# Substitutions in a minibinder against a HEAT repeat protein

The target was a HEAT repeat domain-containing protein from Actinomycetes, possibly a single domain of it. Its binding site spanned helices and loops, with tryptophans and prolines set among many arginines and lysines.

Target sequence: MTRPAPGIECPAVHSPDAETPADIVDVPDAPGLWRLLVTDTWSRETAPTIAIEVFRRLHDAGQPDPYDSALLLCTDWRWQRTSARVLAGIIDTGILDQTDLDRLAEEWLCSDKVTYRHPLGWIGSTFTEFDLGPPGSRRAPRPRTVHLDPNTPATAERHIWPPLRKWAAQHLLTRNRATPADVLGRARALPAHDGAAVVTGAVHAADQLHPEQARTVVDAALSWGHKAPRKAALEHLTARGEHDRVLAIAANDSDASIRAWGRKQSTDAIQSSLFD

Starting binder, 94 residues: MTQKELNELMAEIEKGFSFVSYATLSAEDDQKFAGPEDEETSKEYFEADAAEKEIKKLMTEYYNSDDFDKKEKLAKEIYDKIQKFKEKYKHAFE

This is the structural model for those sequences.
């Protein structure tokens, strides 16, 4: 069976007036849906729905390689902020088999190309929702197990995109593939803003470390020059019931969002105690 | 400029737009962390979001055009807006 090419080379003709799911019902074929998809009039909520419907119709039209269609649709620059919803919706169709999921995860984690052909401009938050989304997250699909090359997490720690570096650090630590000292040492060799994602990932692994190592990671994050590890450390300590310590640290933090968060935590605690 | 130079500029633009998208997400995360009533983080997020939307609109015009001179002008404008965004929001990167 000859596989049709995906809509990679679709004409640049667009339908700028198409904005709703009802508009996609009236479109007779995948090239027409592709034209609708490439307009920038789509909302964040609508664009993923259209991308998933394009995926379904390409499959129904006999597209024999759903991996290529999924990769194209998940990496389009038009919905980089919501690509997690596109990926989750494509996976939920059940069309991708395990080999396709493994390949997609590997491409997602290992590609450093930000080219016209493969615009992987935003993959970190999508992957965290795909692979290890928090329990009960409304944005995340049900967790999927993928079978990665053993070296993929180490490669991803050096990834150009910080969310993948965060994911990689967490996974290396939780799987005993690196020590906290090594992960923190690599992060400290970088400017604070470059190492921040790695340290944040280490904090997310803290509950799975020996207590002394967890304390070392959290203490390093609390004093980190960038706000992201400090936020992660404060959330970690809050979850462990260290409320007075957290409020004191947040009140004196240099970052406005951390100070504002701390004021909200204090207000919520007072309100809760009044009802107990 | 040549077609080759325009293609190379667009590759840089797409890379830079990924930065714009990431920095806007970071500002959104800060706003969610601080709470919607916090004026400073809300202002930063809404300004970043508006700038991202403007850049997306210009990129769409670029890809919808078949006039090389218009595409060259759009690409230069898009590049300048991305560089300005990067300078303003480099502290939010990460």

All structures and changes in binding came from prediction, not experiment.

In the starting model, the binder's first helix placed F33 against target K231, E235, S257, I258 and W261, while binder D29 and D30 paired with nearby target lysines. The second helix lay along target W77, R78 and R81. Each variant was made from the template, meaning the best design up to that point.

## 1. Positions 29, 30, 52 and 59

Changing D to E at position 29, D to R at 30, E to Y at 52 and M to L at 59 was computed to be unfavorable. The variant could not be placed reliably on the target. Binder D30 had formed salt bridges with target K227 and K231, and binder E52 with target R81, so reversing one charge and removing the other may have contributed.

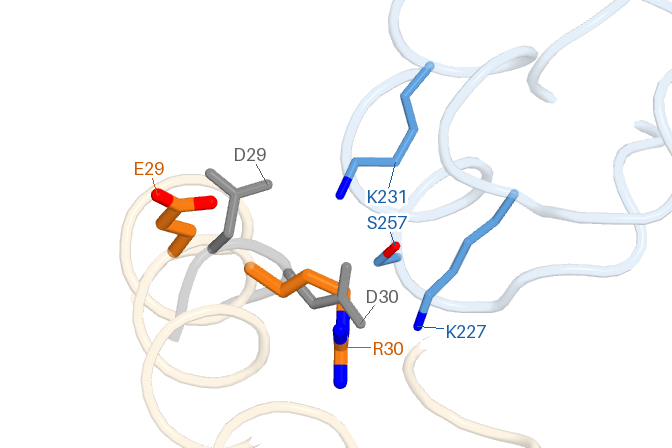
D to R at 30 and D to E at 29, overlaid on the template's pose, with old side chains gray, new ones orange and target K227, K231 and S257 blue. Each close-up shows one of several predicted models, with close polar atoms joined by dashes; the discussion ignores those that don't recur across predictions.

## 2. Positions 33, 38 and 40

With F to Y at position 33, D to F at 38 and E to I at 40, predicted affinity fell. No dependable binding mode emerged. The added hydroxyl may have suited the surface around target I258 and W261 poorly, and phenylalanine could not reproduce binder D38's salt bridge to target R263.

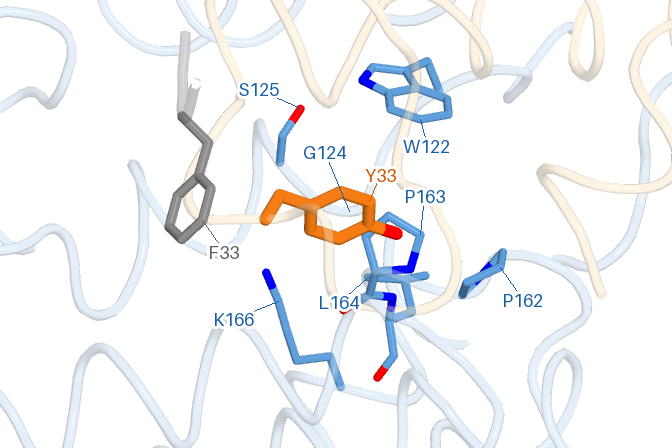
F to Y at 33, overlaid on the template's pose, with target W122, P162, P163 and K166.

## 3. Positions 18, 29, 33 and 93

The variant with S to Q at position 18, D to Y at 29, F to L at 33 and F to M at 93 was inferior by the score. Its placement was uncertain. It lacked both the acid that had paired with target K231 and the ring that had met target W261, and either loss might have mattered. The starting design remained the template.

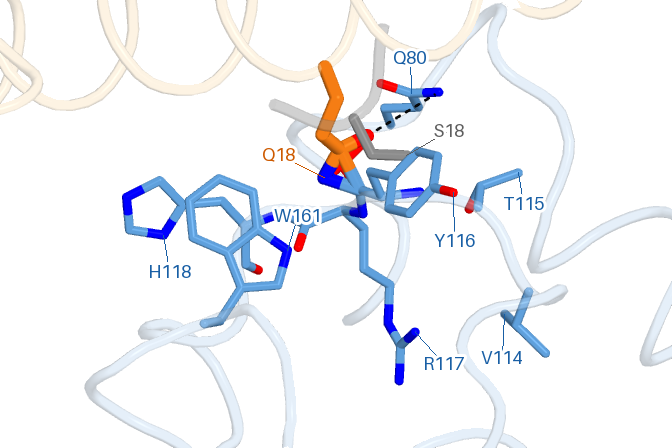
S to Q at 18, with target Q80, Y116 and W161.

## 4. Positions 25, 51, 53 and 92

After L to Y at position 25, A to L at 51, K to D at 53 and A to H at 92, predicted affinity rose sharply. The binder shifted, and its Y25 rested on target P163, whereas the leucine had met target W122. Binder H92 made a backbone hydrogen bond to target H226 and another hydrogen bond to target K227, where alanine had made no lasting contact.

Binder L51 had no consistent partner and D53 only grazed target R44, though swapping a base for an acid plausibly suited this positive surface. Binder D49 gained a salt bridge to target R44, and binder F93 reached target H193, while binder Y22 and E94 each gave up a contact. No substitution could be credited alone, and all four entered the template.

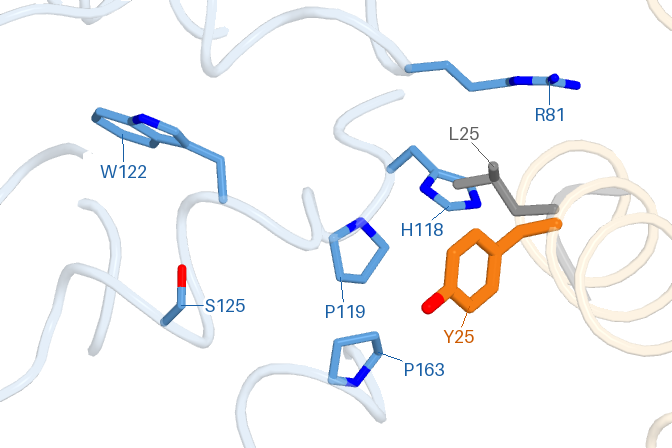
L to Y at 25, with target P119, W122 and P163.

## 5. Position 38

D to E at position 38 was computed to be favorable. In the template, this loop aspartate had only skimmed target A260 and R263. Glutamate settled against A260, probably because its extra methylene gave more reach with the same charge. Binder Y22 also gained contact with target H193. This variant became the template.

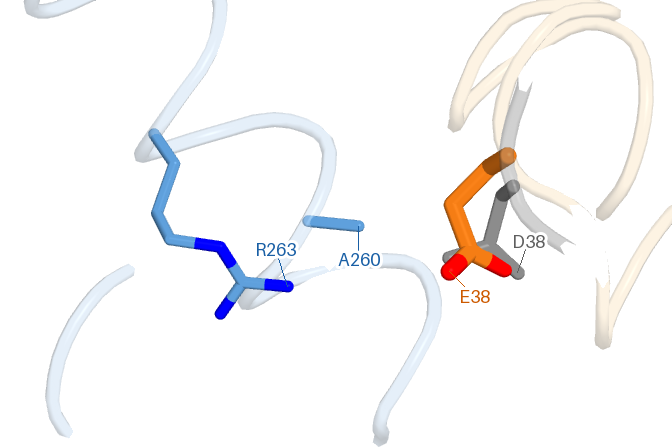
D to E at 38, with target A260 and R263.

## 6. Positions 29, 38, 60 and 64

A variant combining D to E at position 29, E to W at 38, T to S at 60 and N to R at 64 was predicted to bind much more weakly. Binder E29 lost the salt bridge to target K231 despite keeping its charge, and binder R64 lost the hydrogen bond to target R78. Binder W38 still lay on target A260, but binder Y22 left target H193. The lost polar pairs may explain part of the decline.

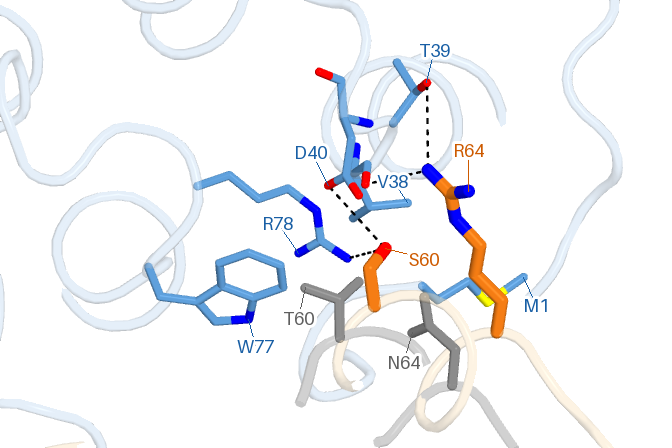
T to S at 60 and N to R at 64, with target V38, T39, W77 and R78.

## 7. Positions 17, 33 and 92

Predicted affinity fell steeply with F to I at position 17, F to L at 33 and H to D at 92. The complex was too uncertain to interpret. Leucine may have covered the patch around target W261 less fully than phenylalanine, and the histidine that had bonded to target K227 was also gone.

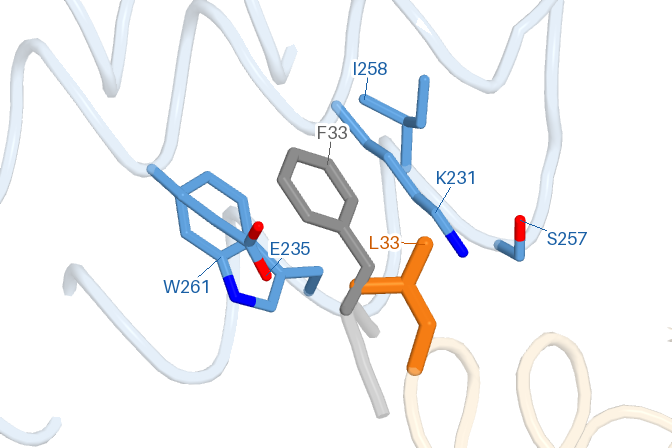
F to L at 33, with target K231, I258 and W261.

## 8. Positions 25, 33 and 49

Y to W at position 25, F to A at 33 and D to E at 49 gave a variant far inferior by the score. It found no convincing position on the target. Alanine could hardly replace binder F33's broad packing, and tryptophan lacked the hydroxyl of binder Y25, a residue that had hydrogen-bonded to target K166. Both were plausible causes.

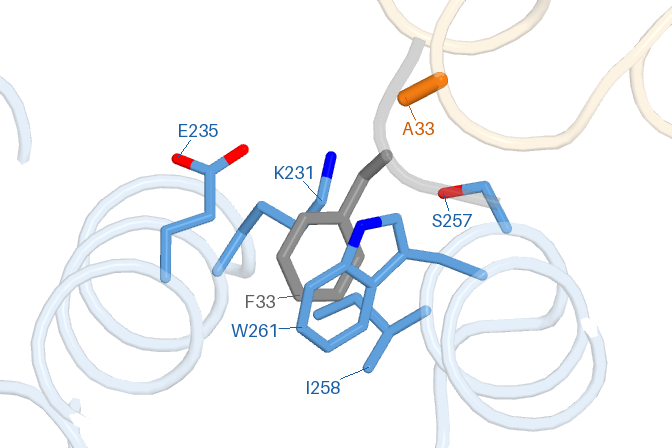
F to A at 33, with target E235, I258 and W261.

## 9. Position 21

S to H at position 21 was computed to be strongly unfavorable. Serine had touched target W161. Histidine kept that contact, reached target R117 and hydrogen-bonded to target Q80, so the local contacts did not explain the result. Elsewhere, binder F93 gained a backbone hydrogen bond to target H193 while binder Y22 lost touch with it, suggesting that the larger side chain altered the fit.

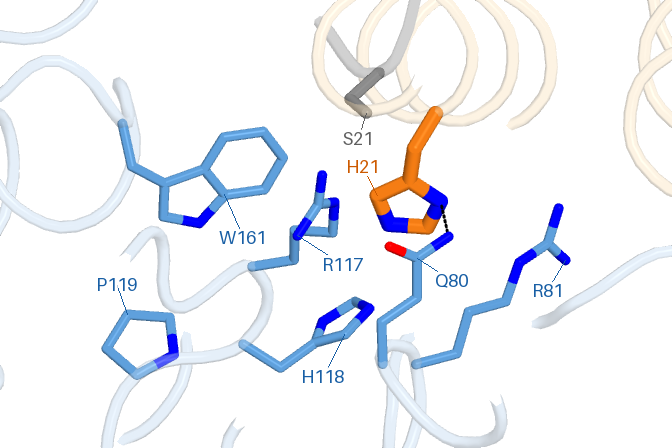
S to H at 21, with target Q80, R117 and W161.

## 10. Position 28

With E to Q at position 28, the binder was predicted to bind far more weakly. No trustworthy complex was obtained. Binder E28 had no persistent partner in the template, so direct contacts offered no explanation. It had paired with target R44 and R81 in the starting model, and its charge may still have helped at longer range.

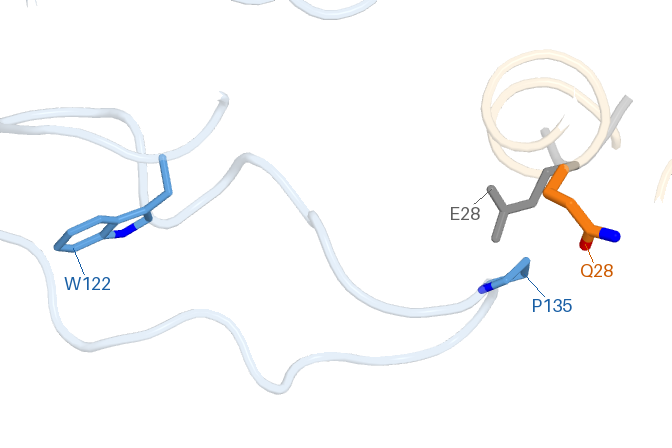
E to Q at 28, with target W122 and P135.

## 11. Positions 34, 37 and 38

A to N at position 34, E to D at 37 and E to I at 38 brought a large fall in predicted affinity. The new contacts could not be established. Asparagine may have crowded target S257, where alanine had fitted, and the shorter acid might have missed binder E37's partner, target K264. Isoleucine also removed a negative charge from the loop.

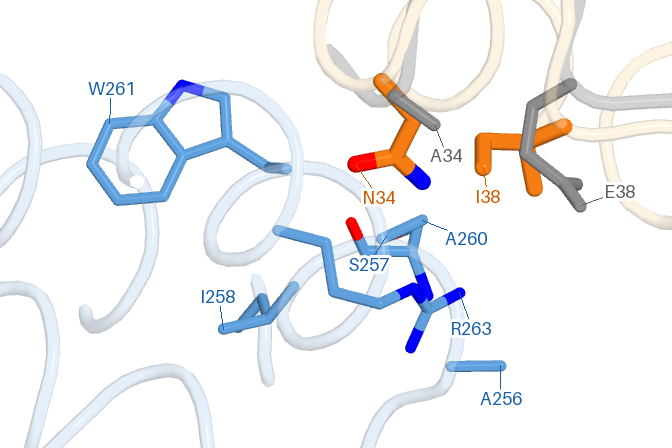
A to N at 34 and E to I at 38, overlaid on the template's pose, with target S257, A260 and R263.

## 12. Positions 25, 38, 80 and 92

The combination of Y to L at position 25, E to D at 38, D to E at 80 and H to V at 92 was greatly inferior by the score. Binder L25 merely brushed target R81, giving up tyrosine's contacts with target W161, P163 and K166. Binder V92 kept the backbone bond to target H226 but lost the bond to K227. These losses apparently outweighed several gains, including a salt bridge from binder D38 to target R263.

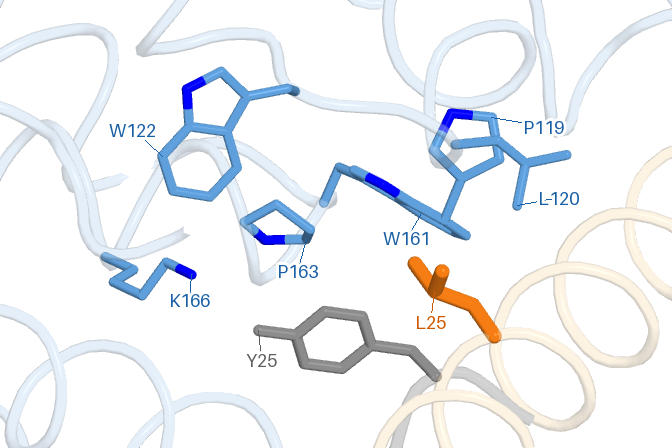
Y to L at 25, with target W161, P163 and K166.

## 13. Positions 14, 22, 30 and 38

Together, E to D at position 14, Y to F at 22, D to N at 30 and E to N at 38 were computed to be highly unfavorable. The binding mode was left unresolved. Two acids were neutralized, including the partner of target K227 and K231, which probably reduced attraction. The effect of removing binder Y22's hydroxyl could not be separated out.

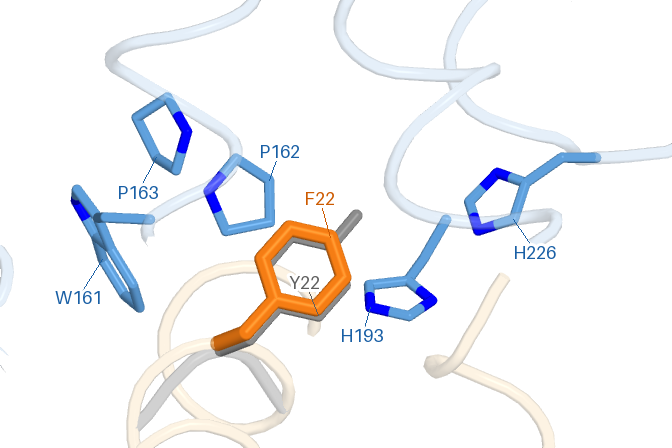
Y to F at 22, overlaid on the template's pose, with target W161, P162 and H193.

## 14. Positions 48, 56 and 91

A variant with A to L at position 48, K to F at 56 and H to R at 91 was predicted to bind more tightly. Binder K56 had sat near the like charge of target R81, whereas phenylalanine lay against target W77 and R78, plausibly trading repulsion for packing. Binder R91 gained a salt bridge to target D255, although it also approached the positive K227. Binder L48 made no regular contact.

Elsewhere, binder S26 hydrogen-bonded to target K227, binder E52 met target R81, and binder M59 left target W77. The three substitutions were not tested separately, and all passed into the template.

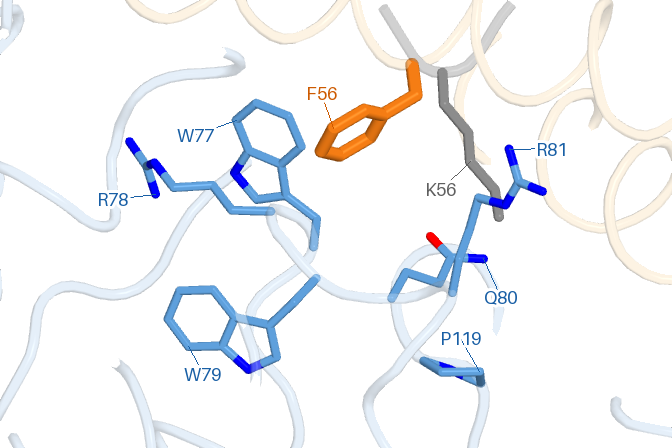
K to F at 56, with target W77, R78 and R81.

## 15. Position 14

Predicted affinity fell sharply with E to M at position 14. Glutamate had only grazed target Y116, while methionine leaned on target W77. That added contact did not account for the outcome, but the loss of negative charge might have.

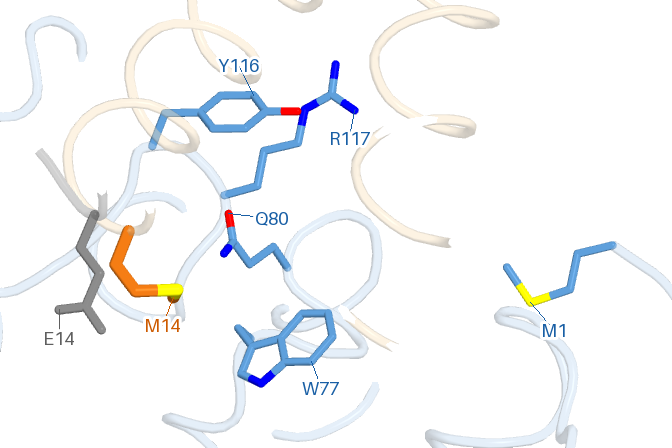
E to M at 14, with target W77, Y116 and R117.

## 16. Position 14

E to F at position 14 was far inferior by the score. The ring lay against target M1 and W77 and the binder shifted, its M59 gaining contact with target W77 as its T60 lost it. The similar outcomes of two nonpolar replacements suggested that charge or polarity mattered more here than packing.

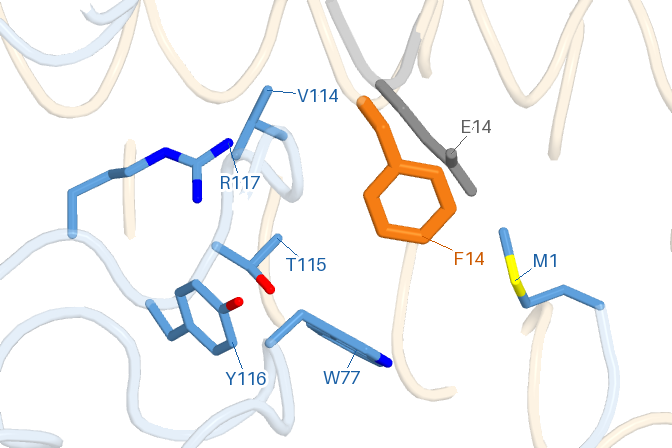
E to F at 14, with target M1, W77 and Y116.

## The resulting design and the target's preferences

Variant 14 was the best overall and was predicted to bind far more tightly than the starting design. It carried the substitutions of variants 4, 5 and 14.

Final sequence: MTQKELNELMAEIEKGFSFVSYATYSAEDDQKFAGPEEEETSKEYFELDALEDEIFKLMTEYYNSDDFDKKEKLAKEIYDKIQKFKEKYKRHFE

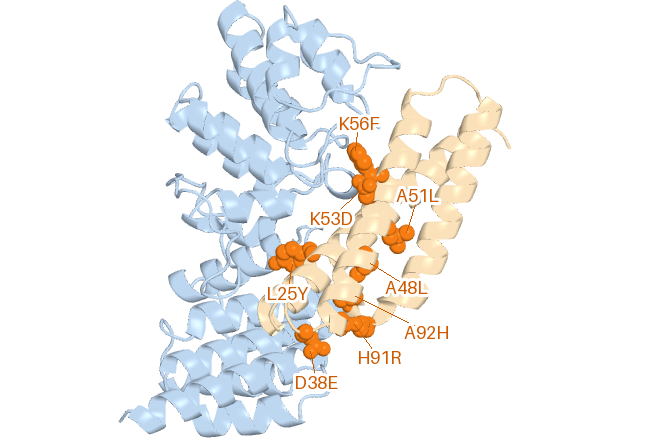
The whole final complex, with the target pale blue, the binder pale orange and side chains that differ from the start as orange spheres.

The predictions favored aromatic side chains on the target's nonpolar patches: binder F33 at target I258 and W261, binder Y22 and Y25 around target W161 and its neighboring prolines, and binder F56 and Y63 at target W77. They also favored acids facing the target's bases: binder D29 and D30 at the K227 and K231 patch, binder E38 at R263, and binder D49 and E52 at the R44 and R81 patch. Binder R91 and H92 added polar links to target D255 and H226. Most of these preferences were inferred from modelled contacts and combined substitutions.

The predictions disfavored every variant that replaced binder D29, D30 or F33, though none of these was changed alone. Single substitutions argued for keeping binder position 21 small and against removing the acids at binder positions 14 and 28, even where a replacement appeared to add contacts.